The starting design is a nanobody that sits against a helical stretch of its target, an ArsR family transcriptional regulator from Bacillota, using all three CDR loops and a little of its framework. Every structure and binding effect here is a prediction and may be mistaken.

Target sequence: MASDIWVMQAEIFKAVGHPTRVRIVESLRDGERCVCEIMAELELEQSNVSQHLAVLKKAGILGSRKDGMKMMYWVRQDAAFRMLDHAREILLQQAHERLELLNQ

Starting nanobody: QVQLQESGGGLVQAGGSLRLSCAASGSSVSKNPVTWYRQAPGKQREWVATMLSFGKILYASSVEGRFTLSRDNAKNTVYLQMNSLKPEDTAVYYCNLMRGWRQYWGQGTQVTVSS

Folding the sequences together gives this model.
Amino acid sequence: MASDIWVMQAEIFKAVGHPTRVRIVESLRDGERCVCEIMAELELEQSNVSQHLAVLKKAGILGSRKDGMKMMYWVRQDAAFRMLDHAREILLQQAHERLELLNQ
Amino acid sequence: QVQLQESGGGLVQAGGSLRLSCAASGSSVSKNPVTWYRQAPGKQREWVATMLSFGKILYASSVEGRFTLSRDNAKNTVYLQMNSLKPEDTAVYYCNLMRGWRQYWGQGTQVTVSS
């Protein structure tokens, strides 16, 4: 059933379409991190971070593994970073256009 | 880690040309925006041009038509071709690579344009 492909693609965008989840994915560019490291960087409570990690994992963006008493997370596909990079490119172009308008 | 090395600066007479190079290691110029800035003594750092990772090039109005960005992905290097140079182009030119929202800077290369 190929009829769900639009839904499946939209679910990927929904999974990353939250400020906290963008920050989580960005924090993982240099490799896997434990929940404690993510919490410290984002300055958020464990329950909040865990909810967002669960959303990203359910969508297949993150992998997880147990390392002793820690849960480690990483981004499964480089493509997730490319999604964020494309959004950055849009923002950079918009900023440039705004500056050109102000200079007229 | 990410490192950038600028080269190609020097002394040139007004109306002349120079090509600056920014060689990157630890990150790809094909996947990340690379920007040239310049800073003259006693002045604020000024944006010059950006090569966006998907190929679009943005120029400051002060250099558009005179400066051209290009890149060589195999050498992981971005070039700034500077033509019709003016004394006001005299500055230290810095290369910047943006990975995510983190910025990495080179050491700079001096460009001096004499009249």

Numbering is sequential along each chain, with no antibody scheme. The binder's CDR2 lies along the target's Asp85 to His96, and framework Trp47 also meets His96. Pro33 in CDR1 rests on the target's Arg88 and Leu92. CDR3 hydrogen bonds to Arg88 through its backbone, lays Trp101 against Arg88 and Leu91, and extends Arg99 to the target's Asp30, in a loop. Each mutant is made from the baseline, the best design so far, and compared with it.

The first substitution is Phe54→Tyr in CDR2, where the ring lies against the target's Asp85, His86 and Glu89. The mutant scores below the baseline. It has no reliable binding pose, so its contacts are unknown, but there may be little room for the added hydroxyl.

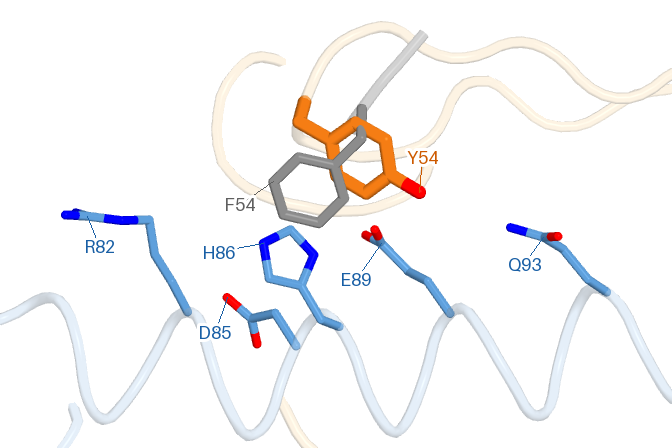
Phe54→Tyr near the target's Asp85, His86 and Glu89, with the old side chain gray, the new one orange and target residues blue. These views use one predicted model apiece and draw its polar contacts as dashes; the text follows the consensus of the predictions, so the two can differ.

The next mutant pairs Phe54→Tyr with Gly100→Ser in CDR3, where the glycine backbone hydrogen bonds to the target's Arg88. It is inferior by the score, again without a dependable pose. Tyrosine alone gives a similar drop, so this says little about the serine.

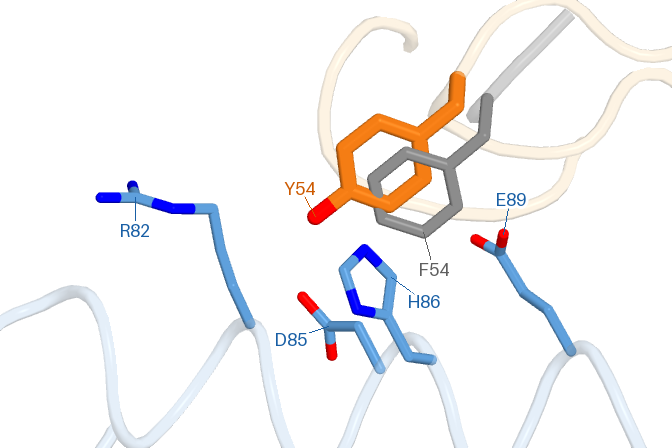
Phe54→Tyr beside the target's Arg82, Asp85, His86 and Glu89.

Ser53→Leu and Lys56→Arg in CDR2 come together with Gly100→Ala. Ser53 hydrogen bonds to the target's Glu89 through both backbone and side chain, Lys56 leans on Gln93, and Gly100 bonds to Arg88. This is expected to be a much weaker binder, and its placement is uncertain. Leucine cannot replace the serine's hydroxyl, which is a plausible cost, though any of the substitutions could contribute.

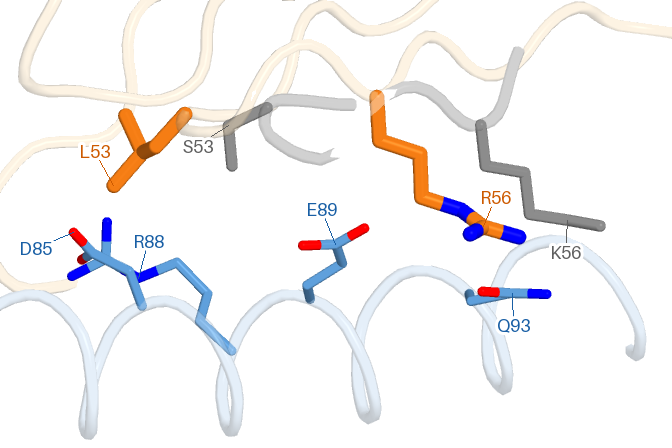
Ser53→Leu and Lys56→Arg with the target's Asp85, Arg88, Glu89 and Gln93.

Ser53→Arg changes only the serine that bonds to the target's Glu89. The mutant scores far below the baseline and yields no trustworthy pose. Arginine might seem a natural partner for glutamate, but with the backbone already this close, a long side chain probably does not fit. The same could apply to leucine.

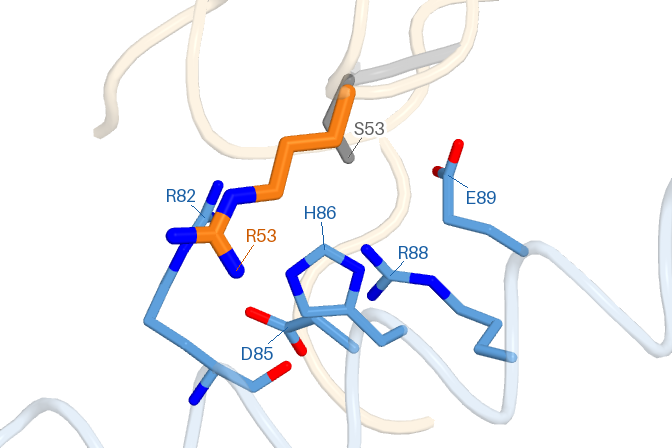
Ser53→Arg laid onto the baseline's pose, near the target's Asp85, Arg88 and Glu89.

Asn32→Asp alters a CDR1 residue that only grazes the target's Arg88, while Leu58→Arg replaces a CDR2 contact with His96. The pair is inferior by the score. With no settled pose, the cause is unclear, but offering opposite charges near the target's Arg88 and Glu100 is evidently not enough.

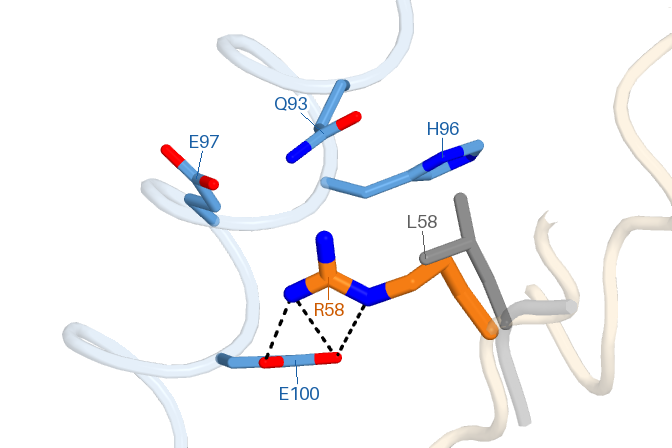
Leu58→Arg among the target's Gln93, His96, Glu97 and Glu100.

Another mutant repeats Asn32→Asp and Leu58→Arg and adds Leu52→Ile, at a CDR2 leucine nestled against the target's Glu89, Leu92 and Gln93. It scores far below the baseline, and the pose is again unresolved. The drop is larger than with the pair alone, which points to the isoleucine. Branching next to the backbone may spoil a fit that depends on leucine's shape.

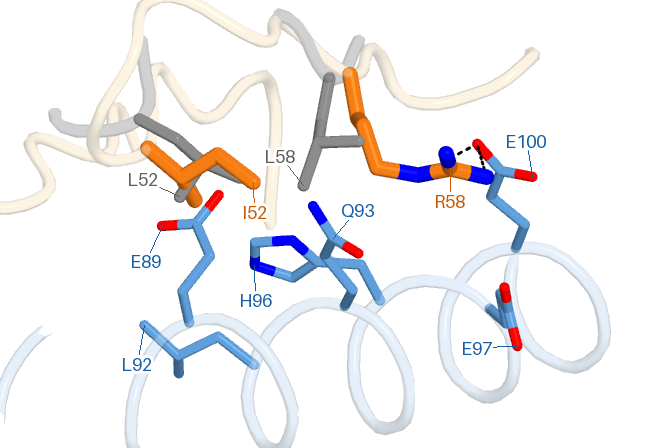
Leu52→Ile and Leu58→Arg along the target's Glu89, Leu92, Gln93 and His96.

Ser30→Lys changes a CDR1 residue with no lasting target contact, and Phe54→Trp enlarges the ring that meets the target's Asp85, His86 and Glu89. The mutant is expected to be a weaker binder and cannot be placed reliably. As with tyrosine, extra bulk at 54 may be unwelcome, although the lysine's share is unknown.

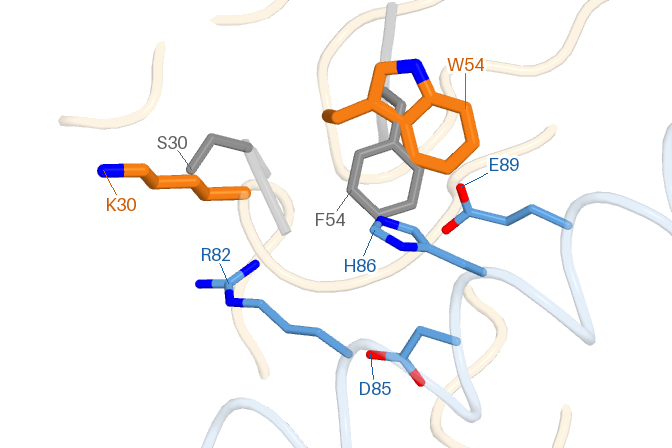
Phe54→Trp and Ser30→Lys, with the target's Arg82, Asp85, His86 and Glu89.

Lys31→Gln removes a positive charge from CDR1, where the lysine brushes the target's Asp85 and Arg88. The mutant scores about level with the baseline, which stays in place. Glutamine makes the same faint contacts, suggesting that the charge contributes little.

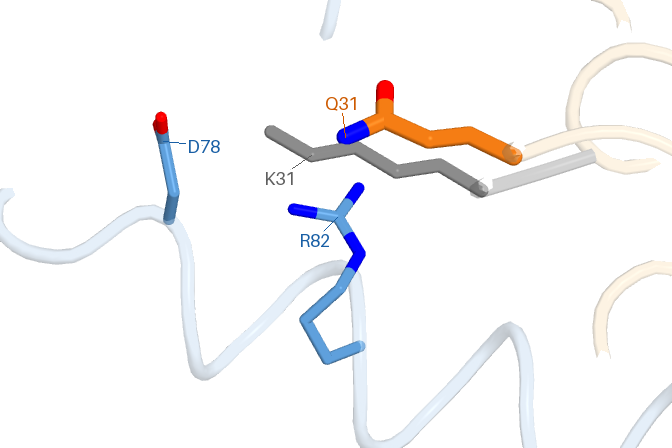
Lys31→Gln near the target's Asp78 and Arg82.

Gly100→Asp puts an acidic side chain on the CDR3 residue whose backbone bonds to the target's Arg88. By the score it is far inferior, and no credible pose emerges. Glycine fits tight spaces and adopts backbone angles that other residues find costly, so either property may matter here. The target's nearby Glu26 could also repel the aspartate.

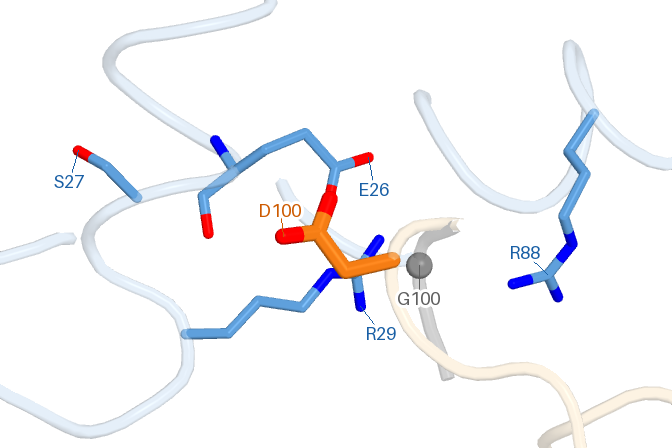
Gly100→Asp laid onto the baseline's pose, near the target's Glu26, Arg29 and Arg88.

Leu52→Val shortens the side chain lying against the target's Glu89, Leu92 and Gln93, and Gly100→Glu replaces the glycine at Arg88. The result is expected to be a much weaker binder, with no dependable placement. Both substitutions are suspect, since valine branches like isoleucine and glutamate resembles aspartate, but their effects cannot be separated.

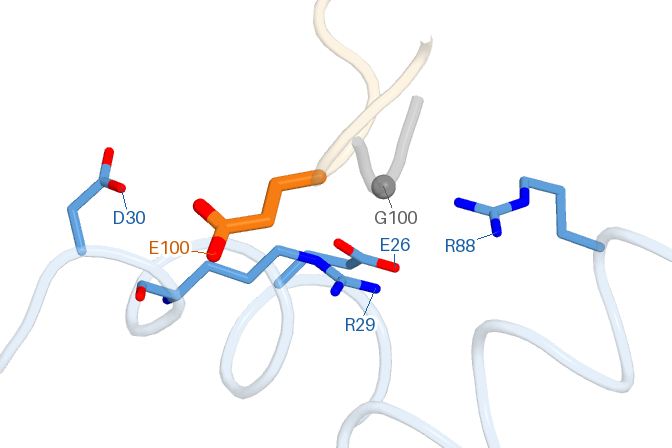
Gly100→Glu laid onto the baseline's pose, with the target's Glu26, Arg29, Asp30 and Arg88.

Leu58→Tyr puts an aromatic ring where the CDR2 leucine touches the target's His96. This mutant scores above the baseline and replaces it. Tyr58 keeps the His96 contact and also reaches the target's Glu100. Elsewhere, the binder's Lys31 gains a backbone hydrogen bond to Arg88, while Lys56 loses touch with Gln93. The broad ring probably covers this part of the helix better than leucine does.

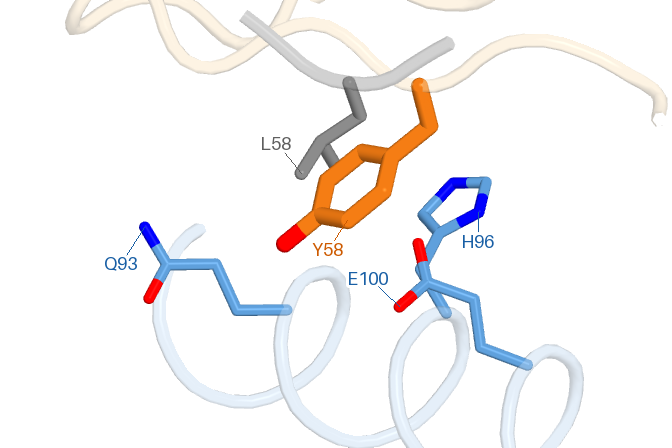
Leu58→Tyr beside the target's Gln93, His96 and Glu100.

With Tyr58 carried forward, Phe54→Ser is combined with Met98→Leu in CDR3. In this baseline Phe54 touches the target's His86 and Glu89, and Met98 lies against Arg88 and bonds to it through the backbone. The mutant is superior by the score, so both substitutions are kept. Ser54 hydrogen bonds to Glu89, Leu98 preserves the methionine's contacts, and the binder's Trp101 now also meets Leu92. A small hydroxyl residue may suit this acidic patch better than a ring, in keeping with the tyrosine and tryptophan results, but Leu98 could share the credit.

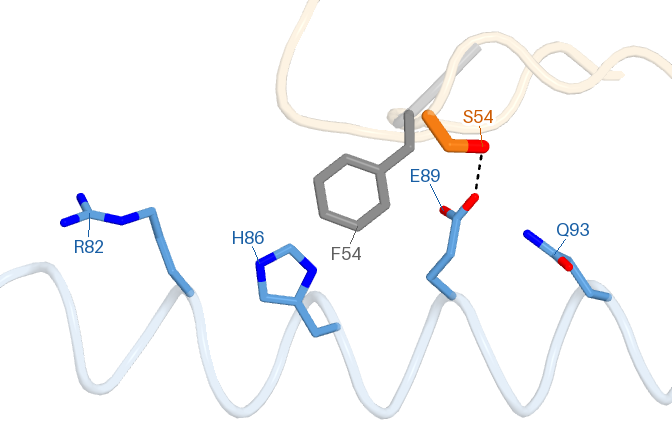
Phe54→Ser with the target's Arg82, His86, Glu89 and Gln93.

Ser28→Asp and Lys31→Tyr in CDR1 are tried with Thr50→Glu in CDR2. Ser28 has no persistent target contact, Lys31 bonds to the target's Arg88 through its backbone, and Thr50 only skims His96. The mutant is expected to be a stronger binder and becomes the baseline, with all three kept. Tyr31 retains the backbone bond and rests against Arg82, Glu50 hydrogen bonds to His96, and Asp28 stays clear of the target. The contacts of Tyr58 with Glu100 and of Trp101 with Leu92 drop away. A ring against arginine and a carboxylate beside histidine are both plausible gains, though neither is tested alone.

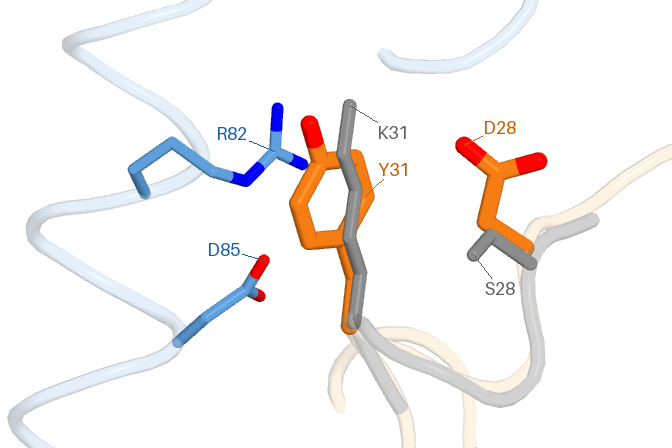
Lys31→Tyr and Ser28→Asp, with the target's Arg82 and Asp85.

Leu52→Ile now comes with Tyr58→His, changing the leucine against the target's Glu89, Leu92 and Gln93 and the ring against His96. The mutant scores far below the baseline and has no reliable pose. Isoleucine again accompanies a large drop, while the smaller, more polar histidine may also cover His96 less well.

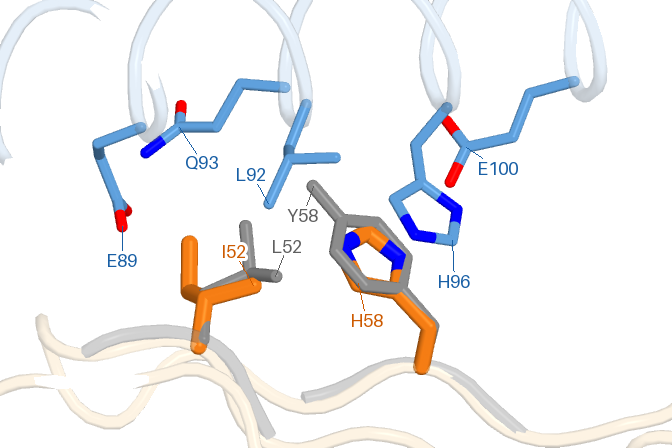
Leu52→Ile and Tyr58→His laid onto the baseline's pose, along the target's Glu89, Leu92, Gln93 and His96.

Glu50→Tyr and Gly100→Asn replace residues that hydrogen bond to the target's His96 and Arg88, respectively. Together they are far inferior by the score, and the pose is uncertain. Asparagine is neutral, so the trouble at 100 may go beyond charge, but swapping the carboxylate at 50 for a bulky ring could also explain the result.

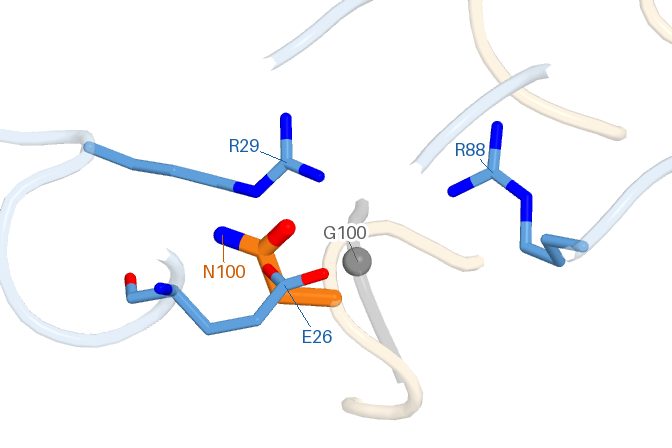
Gly100→Asn laid onto the baseline's pose, near the target's Glu26, Arg29 and Arg88.

Tyr31→Lys and Glu50→Thr restore the starting residues at the contacts with the target's Arg82 and His96, and are joined by Arg99→Glu. In CDR3, Arg99 forms a salt bridge with the target's Asp30, lies against Arg29 and bonds to its backbone. This mutant is expected to be a much weaker binder. Lys31 keeps the backbone bond to Arg88 but loses Arg82, Thr50 hardly reaches His96, and Glu99 puts a negative charge next to Asp30. The binder's Asn32 gains a hydrogen bond to Arg88 and Tyr58 regains Glu100, without making up the loss. Turning a salt bridge into a repulsion probably adds to the cost of the reversions.

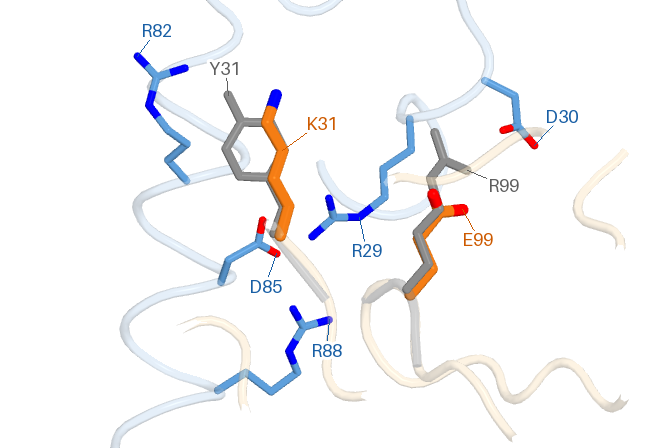
Arg99→Glu and Tyr31→Lys, with the target's Arg29, Asp30, Arg82 and Arg88.

The best design overall carries Ser28→Asp, Lys31→Tyr, Thr50→Glu, Phe54→Ser, Leu58→Tyr and Met98→Leu. It scores far above the starting nanobody, and its interface is predicted with confidence.

Final nanobody: QVQLQESGGGLVQAGGSLRLSCAASGSDVSYNPVTWYRQAPGKQREWVAEMLSSGKIYYASSVEGRFTLSRDNAKNTVYLQMNSLKPEDTAVYYCNLLRGWRQYWGQGTQVTVSS

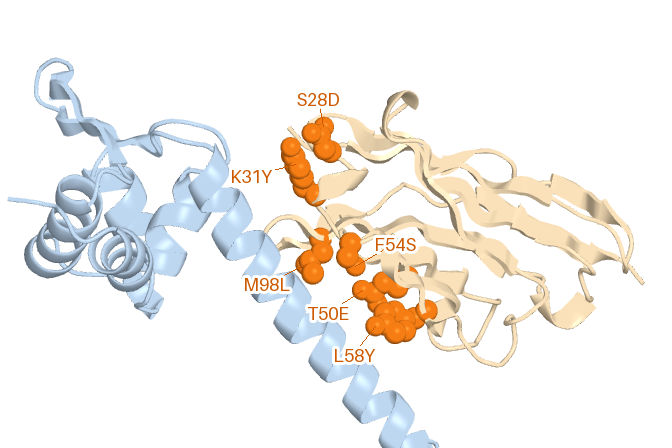
The whole final complex, with the target pale blue, the binder pale orange and the side chains that differ from the start as orange spheres.

The predictions favor a binder that follows the target's helix closely. The target's Arg88 is central, taking backbone hydrogen bonds from binder positions 31, 98 and 100, with Pro33, Leu98 and Trp101 gathered around it. Its Glu89 is best served by small hydroxyl side chains at 53 and probably 54, and the surface around Leu92 by leucine at 52. His96 takes the binder's Trp47, a tyrosine at 58 and a hydrogen bond from glutamate at 50. At the edges, the favored design offers tyrosine at 31 to the target's Arg82 and arginine at 99 to its Asp30.

The predictions argue against long side chains at binder position 53, rings larger than phenylalanine at 54, isoleucine or valine at 52, an acid at 99, and replacing Gly100. The clearest support comes from the substitutions tested alone: tyrosine helps at 58, while arginine at 53, tyrosine at 54 and aspartate at 100 hurt. The other preferences are inferred from combined mutants and modelled contacts.